# Designing a minibinder for an RNA 2',3'-cyclic phosphodiesterase

How can a small protein grip a surface where lysines and arginines, which favor water, lie among aromatic and aliphatic groups, which favor burial? This site on an RNA 2',3'-cyclic phosphodiesterase from Bacillaceae poses that problem to a helical binder of 64 residues.

Target sequence: MKRRLRELSEHYFLAVPLPIHIKELLDDYSKKWYSKLPFKKWTYKDDFHITLSFLGPVTYTKCVELMDHLQKELDGFKSFDLSIQQLGIFGSDLQPRVWWFGLKNSNELMNLQIKIRNVCEEIGISIEKRPYNPHITIAKKYNNMLDKKFEVPLRWEEEALNFKVNEIVLYKIQPSNKPSYLPAESIKLKI

Starting binder: QRRARRARNRALFQEAEEAYRQFRANGPDPDSPYAQRIRQLFDELRDDDDLYDRLWDLYGYLMQ

Structure prediction before any mutation:
């Protein structure tokens, strides 16, 4: 049998985890829309995160190498604040593929992502070349079987949600599981 | 029938896995034919709930 899935089913990504209180608030917001918008997949409360880099399939040995290099590269990288205060989509207004919570622009977050990209390149992990667009996915897999248009909210009308970034986490993707993302390793930022 | 559709869908998913390996080996460039093929396979597999979920879990960022 040619299909050995052990390496191909082990996909990882690096992300900023969210405090539990923030996850609860995002979940409360998302729930109000479950019956009103035809997305097939809604982010579980425990799976809310801000992706820094998708790594694809990599061995555990390569993950250890990556985290060792990142520990050194991020030595002295200070904790910083983020603010959730936007909504947006990827895709068209008529059939949005992804609906997301947006963040106030953050030089610190962009710099963090650049450092991660540089380390990945240094150790031979290929990272896609599109500009980094930080966001927190609310829902995806828009159901387009209907000709009806549904208005996806694009304006955040609540108070901004502020929190501190003090770590990054390497997550293993567990397809079709709940939760979908298993924390494997982490790096603390400097307080 | 059902068996033929499942075999077809598994072959399409294997094609997505191969296209992803090629995507990573070639850039990775989000405008490449490999990335474009993966996005097409989302459409072709949308009626297979299990494999569609797996595409989104593993490759969904290419749809952004």
């Amino acid at each position: 049998m040619k299909r050995r899935l052990r390496e191909l089913s082990e996909h990882y990504f690096l992300a900023v985890p969210l405090p539990i209180h923030i996850k609860e608030l995002l979940d409360d917001y998302s729930k109000k829309w479950y019956s009103k918008l035809p997305f097939k997949k809604w982010t579980y409360k425990d799976d809310f995160h801000i992706t820094l880099s998708f790594l694809g399939p990599v061995t555990y040995t390569k993950c250890v190498e990556l985290m060792d290099h990142l520990q050194k590269e991020l030595d002295g990288f200070k904790s910083f604040d983020l603010s959730i205060q936007q909504l947006g989509i990827f895709g068209s207004d008529l059939q949005p593929r992804v609906w997301w919570f947006g963040l106030k622009n953050s030089n610190e977050l962009m710099n963090l992502q650049i450092k991660i990209r540089n380390v990945c390149e240094e150790i031979g992990i290929s990272i896609e070349k599109r500009p980094y667009n930080p966001h927190i996915t609310i829902a995806k897999k828009y159901n387009n079987m209907l000709d009806k248009k549904f208005e996806v909210p694009l304006r955040w009308e609540e108070e901004a949600l502020n929190f501190k970034v003090n770590e990054i986490v390497l997550y293993k993707i567990q397809p079709s599981n709940k939760p979908s993302y298993l924390p494997a390793e982490s790096i603390k930022l400097k307080i | 029938q059902r068996r033929a559709r499942r075999a077809r869908n598994r072959a399409l998913f294997q094609e997505a896995e191969e296209a992803y390996r090629q995507f990573r080996a070639n850039g990775p460039d989000p405008d490449s034919p490999y990335a474009q093929r993966i996005r097409q396979l989302f459409d072709e597999l949308r009626d297979d709930d299990d494999l569609y979920d797996r595409l989104w879990d593993l490759y969904g960022y290419l749809m952004q």

All structures and binding outcomes here are predictions, with no measurements behind them. Each trial makes replacements in the best design so far.

## Trial 1: D53N, R54K, L58Q

What happens when binder helix 3 loses an acid, swaps arginine for lysine and trades leucine for glutamine?

Result: The set is expected to reduce affinity and is dropped. Q58 hydrogen-bonds to target H11 but loses leucine's contacts with I173 and P175. N53 has a hydrogen bond to target K141 in place of a salt bridge, while K54 still touches P175. Lost nonpolar contact and lost charge pairing may both contribute.

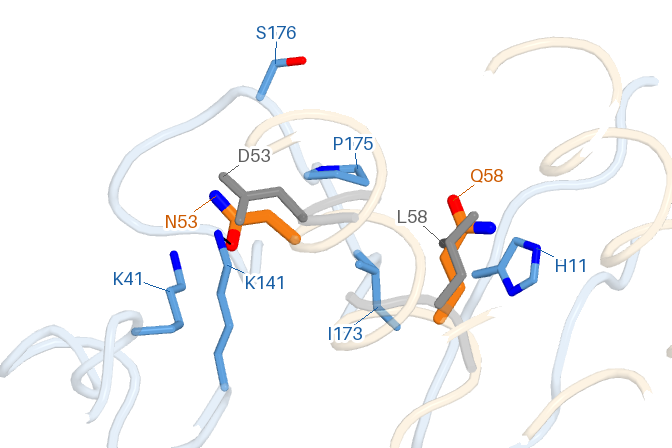
L58Q and D53N (old side chains gray, new orange) with target H11, K141, I173 and P175 (blue). Dashes in these pictures mark polar contacts in a single prediction; the text goes by what most predictions agree on, which may be fewer bonds.

## Trial 2: Q64Y

Does tyrosine suit the binder's last position?

Result: Q64Y is expected to enhance affinity and is kept. Glutamine lay against target F90, and tyrosine also reaches F54, V98 and H135. A flat ring plausibly suits this largely aromatic patch better than a flexible amide.

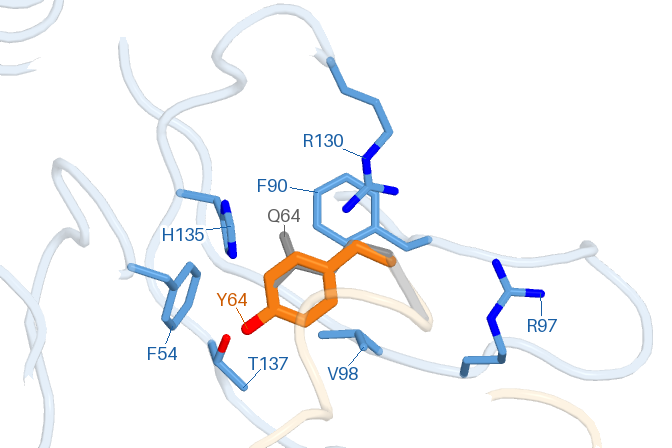
Q64Y with target F54, F90, V98 and H135.

## Trial 3: R54V, L58Y

What if helix 3 takes a small nonpolar valine and another tyrosine?

Result: Together they are expected to enhance affinity, and both carry forward. V54 adds target L5 to its contact with P175, and Y58 preserves leucine's contacts with target H11, I173 and P175. Better nonpolar coverage may be responsible, though neither replacement is tested alone.

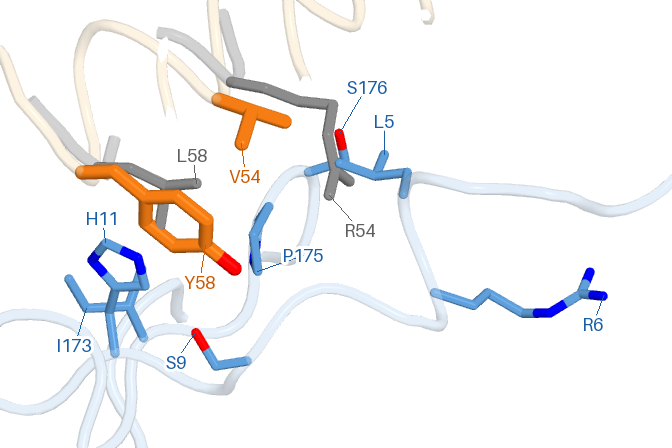
L58Y and R54V with target L5, H11, I173 and P175.

## Trial 4: P28A, D50E

How does the binder respond to alanine for a loop proline and a longer acid in helix 3?

Result: This pair is expected to enhance affinity and is retained. D50 had no steady partner, whereas E50 forms a salt bridge with target R4 and touches L5. A28 only grazes target S126 through K129, where proline rested. The acid's reach or a freer loop could explain the gain.

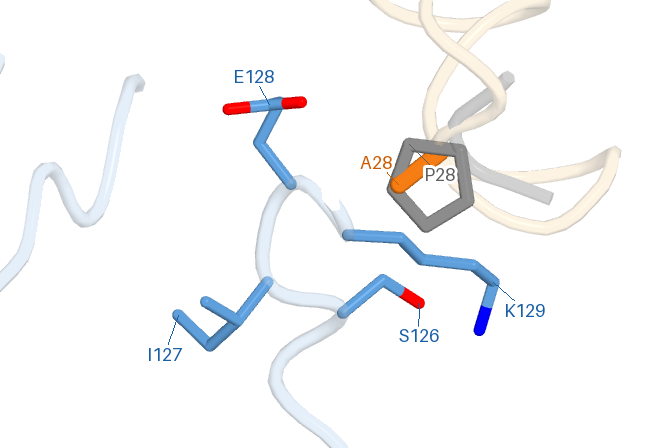
P28A with target S126, I127, E128 and K129.

## Trial 5: R24Q

Does removing this positive charge from helix 1 matter?

Result: R24Q is expected to leave affinity about the same, so R24 stays. Both side chains hydrogen-bond to the backbone of target L55, which needs a donor but no charge.

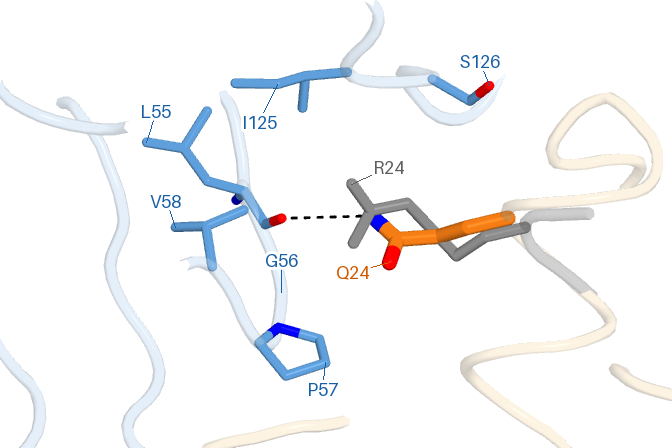
R24Q with target L55, P57 and S126.

## Trial 6: Y61M

Can flexible methionine stand in for this helix 3 tyrosine?

Result: Methionine is expected to reduce affinity and is discarded. It still touches target F54, but contact with E128 and a backbone hydrogen bond to R130 disappear. Nonpolar contact with F54 alone seems insufficient.

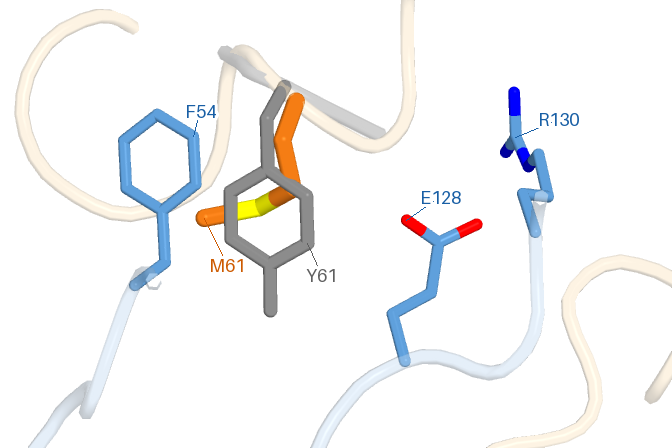
Y61M with target F54, E128 and R130.

## Trial 7: R24Q, Y52N, Y61H

What if R24Q returns while two helix 3 tyrosines become smaller polar residues?

Result: The combination is expected to enhance affinity, and all three are kept. N52 hydrogen-bonds to target K141, which tyrosine simply leaned on. H61 loses target E128 but, unlike methionine, keeps the backbone bond to R130 along with the F54 contact. Binder E17 and R21 gain hydrogen bonds to target S9. Since R24Q alone changed little, the other two probably matter more.

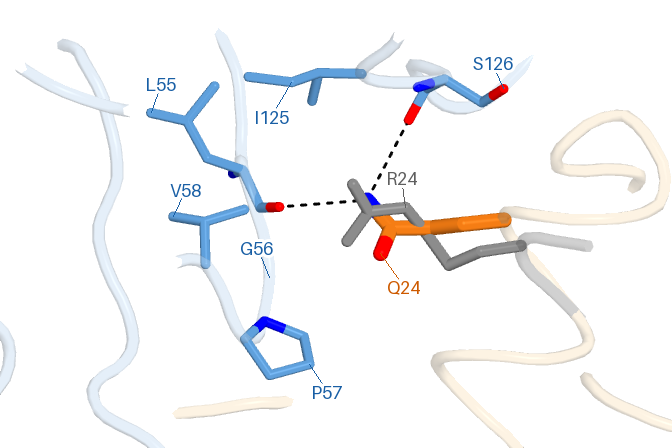
R24Q with target L55, G56, P57 and S126.

## Trial 8: N52W, H61V

How do bulky tryptophan and branched valine fare at those same helix 3 positions?

Result: They are expected to reduce affinity, so neither stays. W52 lies against target K140 and K141 without asparagine's hydrogen bond, and K141's salt bridge shifts from binder D53 to D49. V61 retains histidine's contacts. That points tentatively to position 52.

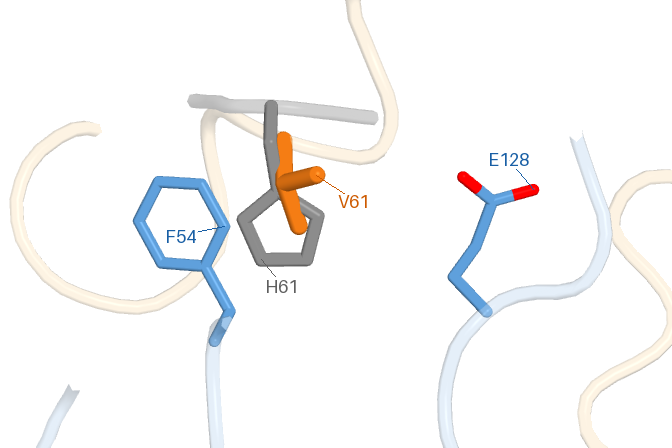
H61V with target F54 and E128.

## Trial 9: W56F, H61Y

What follows from a smaller ring at 56, in helix 3, with tyrosine restored at 61?

Result: The pair is expected to reduce affinity greatly and is dropped. F56 keeps target K140 and K141 but loses K41 and V98, and binder E17 releases target S9 and P57. Y61 regains target E128 and appeared in earlier best designs, making the loss of tryptophan the likelier cause.

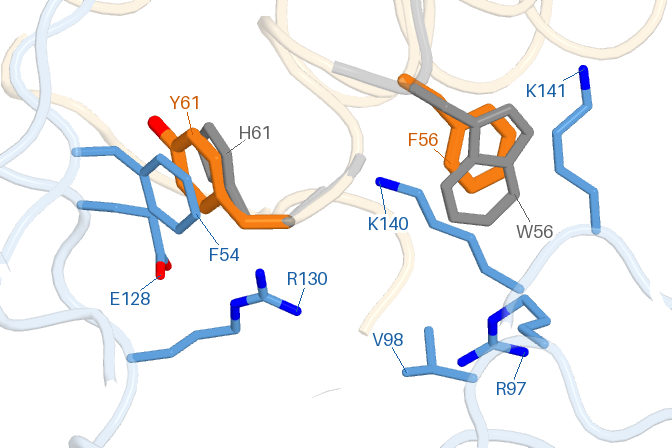
W56F and H61Y with target F54, V98, E128, K140 and K141.

## Trial 10: F13Y, W56Y, H61D

Suppose helices 1 and 3 each gain a tyrosine, and position 61 turns acidic?

Result: These replacements are expected to reduce affinity sharply, and none is kept. Y13 touches target L8 as phenylalanine did. Y56 loses target V98, while D61 leaves F54 and R130 to bond with T137 and K140. The new salt bridge to K140 apparently cannot repay the lost ring contacts.

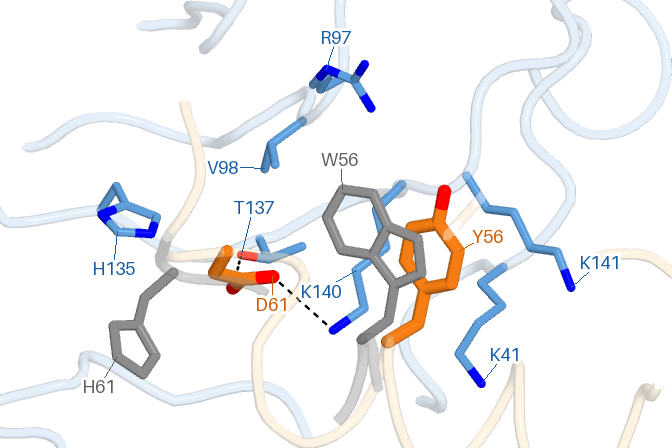
W56Y and H61D with target V98, T137, K140 and K141.

## Trial 11: V54L, Y59F, Y64Q

What if helix 3 gains a leucine and loses a hydroxyl while the last residue reverts to glutamine?

Result: The set is expected to reduce affinity substantially and is discarded. Q64 gives up target V98 and H135, F59 cannot hydrogen-bond to H11, and L54 exchanges target L5 for L8. Trial 2 suggests that the reversion explains part of the loss.

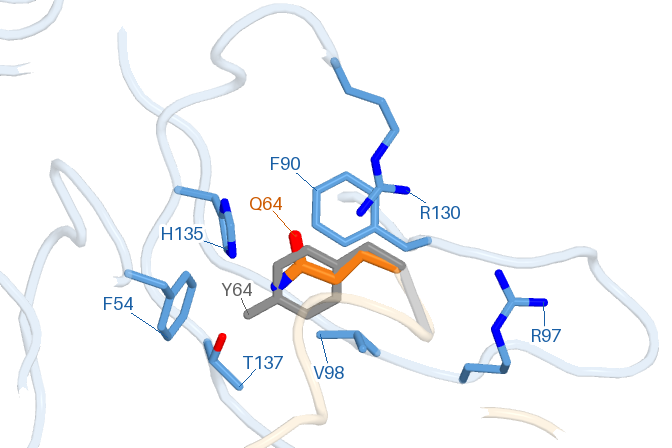
Y64Q with target F90, V98, R130 and H135.

## Trial 12: Y20R, A28V

Do arginine in helix 1 and valine in the following loop suit this site?

Result: They are expected to reduce affinity greatly, so Y20 and A28 remain. R20 loses target G56, where the absence of a side chain may let a ring lie close. V28 shifts from target S126 and I127 to K129 and R130, losing a backbone hydrogen bond with K129. Either change could be costly.

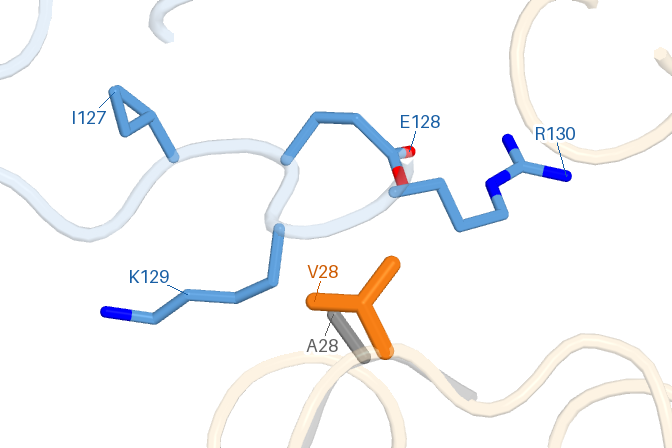
A28V, with the old binder overlaid on the new pose, beside target I127, K129 and R130.

## Trial 13: W56E, H61Y

Can an acid serve at 56, with tyrosine again at 61?

Result: This pair is expected to reduce affinity steeply and is set aside. E56 forms salt bridges with target R97 and K140 but loses K41 and V98, while Y61 behaves as in trial 9. Charge pairs must compete with water, and here they seem a poor substitute for tryptophan's broad surface.

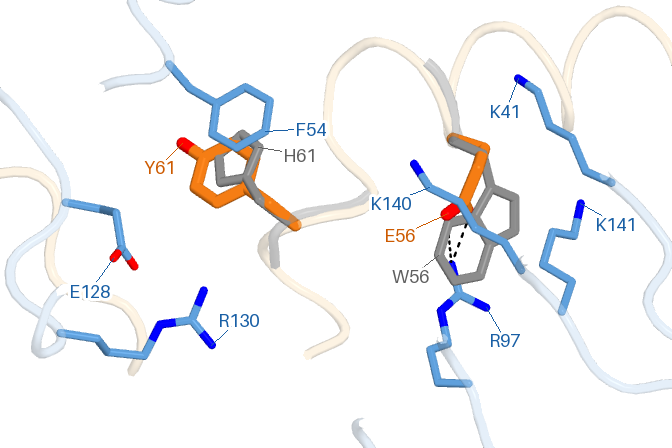
W56E and H61Y with target K41, F54, R97 and K140.

## Trial 14: Y58N, Y64S

What happens when small polar residues replace these two tyrosines?

Result: The change is expected to reduce affinity greatly, and both tyrosines stay. N58 keeps target H11 but loses I173 and P175, while S64 keeps F90 but loses V98 and H135. Both seem too short to cover their patches.

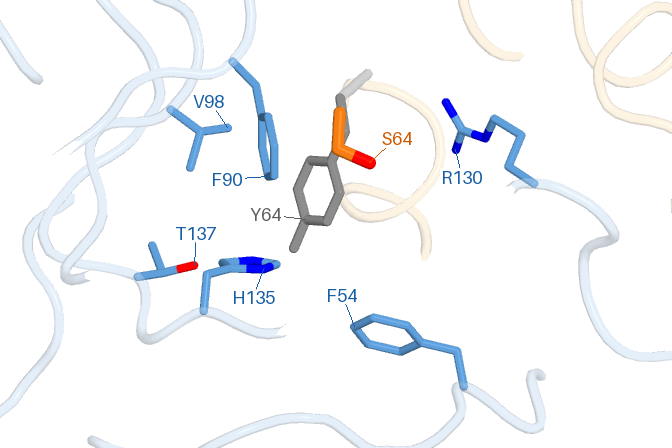
Y64S with target F90, V98 and H135.

## Trial 15: Y64H

How does a smaller, more polar ring fare at the binder's end?

Result: Histidine is expected to leave affinity essentially unchanged, and Y64 remains. H64 touches target F90 and gains a backbone hydrogen bond to R97, but loses V98 and H135. A ring against F90 may therefore matter more than reaching the whole patch.

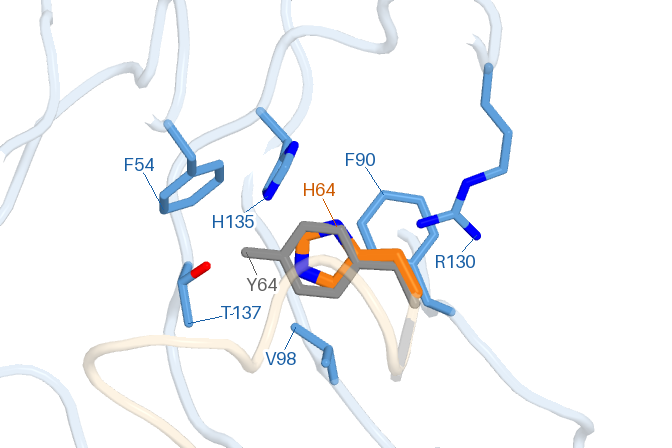
Y64H with target F90, V98 and H135.

## Trial 16: W56I, Y64W

What if isoleucine takes position 56 and tryptophan ends the chain?

Result: The pair is expected to reduce affinity sharply and is dropped. W64 preserves tyrosine's contacts. I56 keeps target K140 but trades K41, V98 and K141 for Y142, again suggesting that removing W56 is costly.

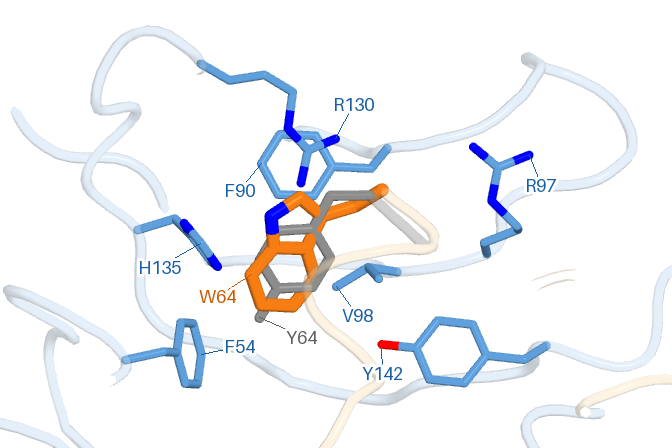
Y64W with target F90, V98, H135 and Y142.

## The final design

The best design overall comes from trial 7. Together, R24Q, P28A, D50E, Y52N, R54V, L58Y, Y61H and Q64Y are expected to enhance affinity greatly over the start.

Final binder: QRRARRARNRALFQEAEEAYRQFQANGADPDSPYAQRIRQLFDELRDDDELNDVLWDYYGHLMY

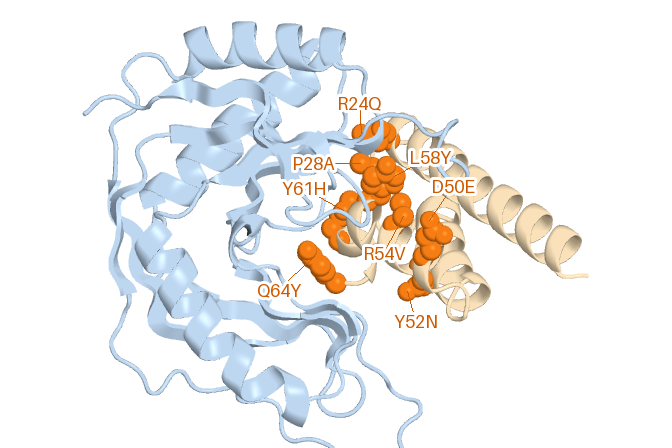
The final complex, with the target pale blue, the binder pale orange and side chains that differ from the start as orange spheres.

## What this target wants

The predictions favor rings along binder helix 3 and its tail. Tryptophan at 56 spans target K41, V98, K140 and K141. Every trial removing it fares far worse, although none changes it alone. Tyrosine at 58 covers target H11, I173 and P175, histidine or tyrosine at 61 meets F54, and either ring at 64 meets F90.

Around this core, the favored binder places E50 by target R4, N52 by target K141 and V54 by target L5 and P175. It also keeps Y20 against target G56 and P57, and a small A28 beside the target's S126 to K129 loop. These preferences come from combined replacements, so each is less certain.

The predictions argue against exchanging the core rings for short polar or aliphatic side chains, or for acids, even when the target's lysines and arginines offer new salt bridges.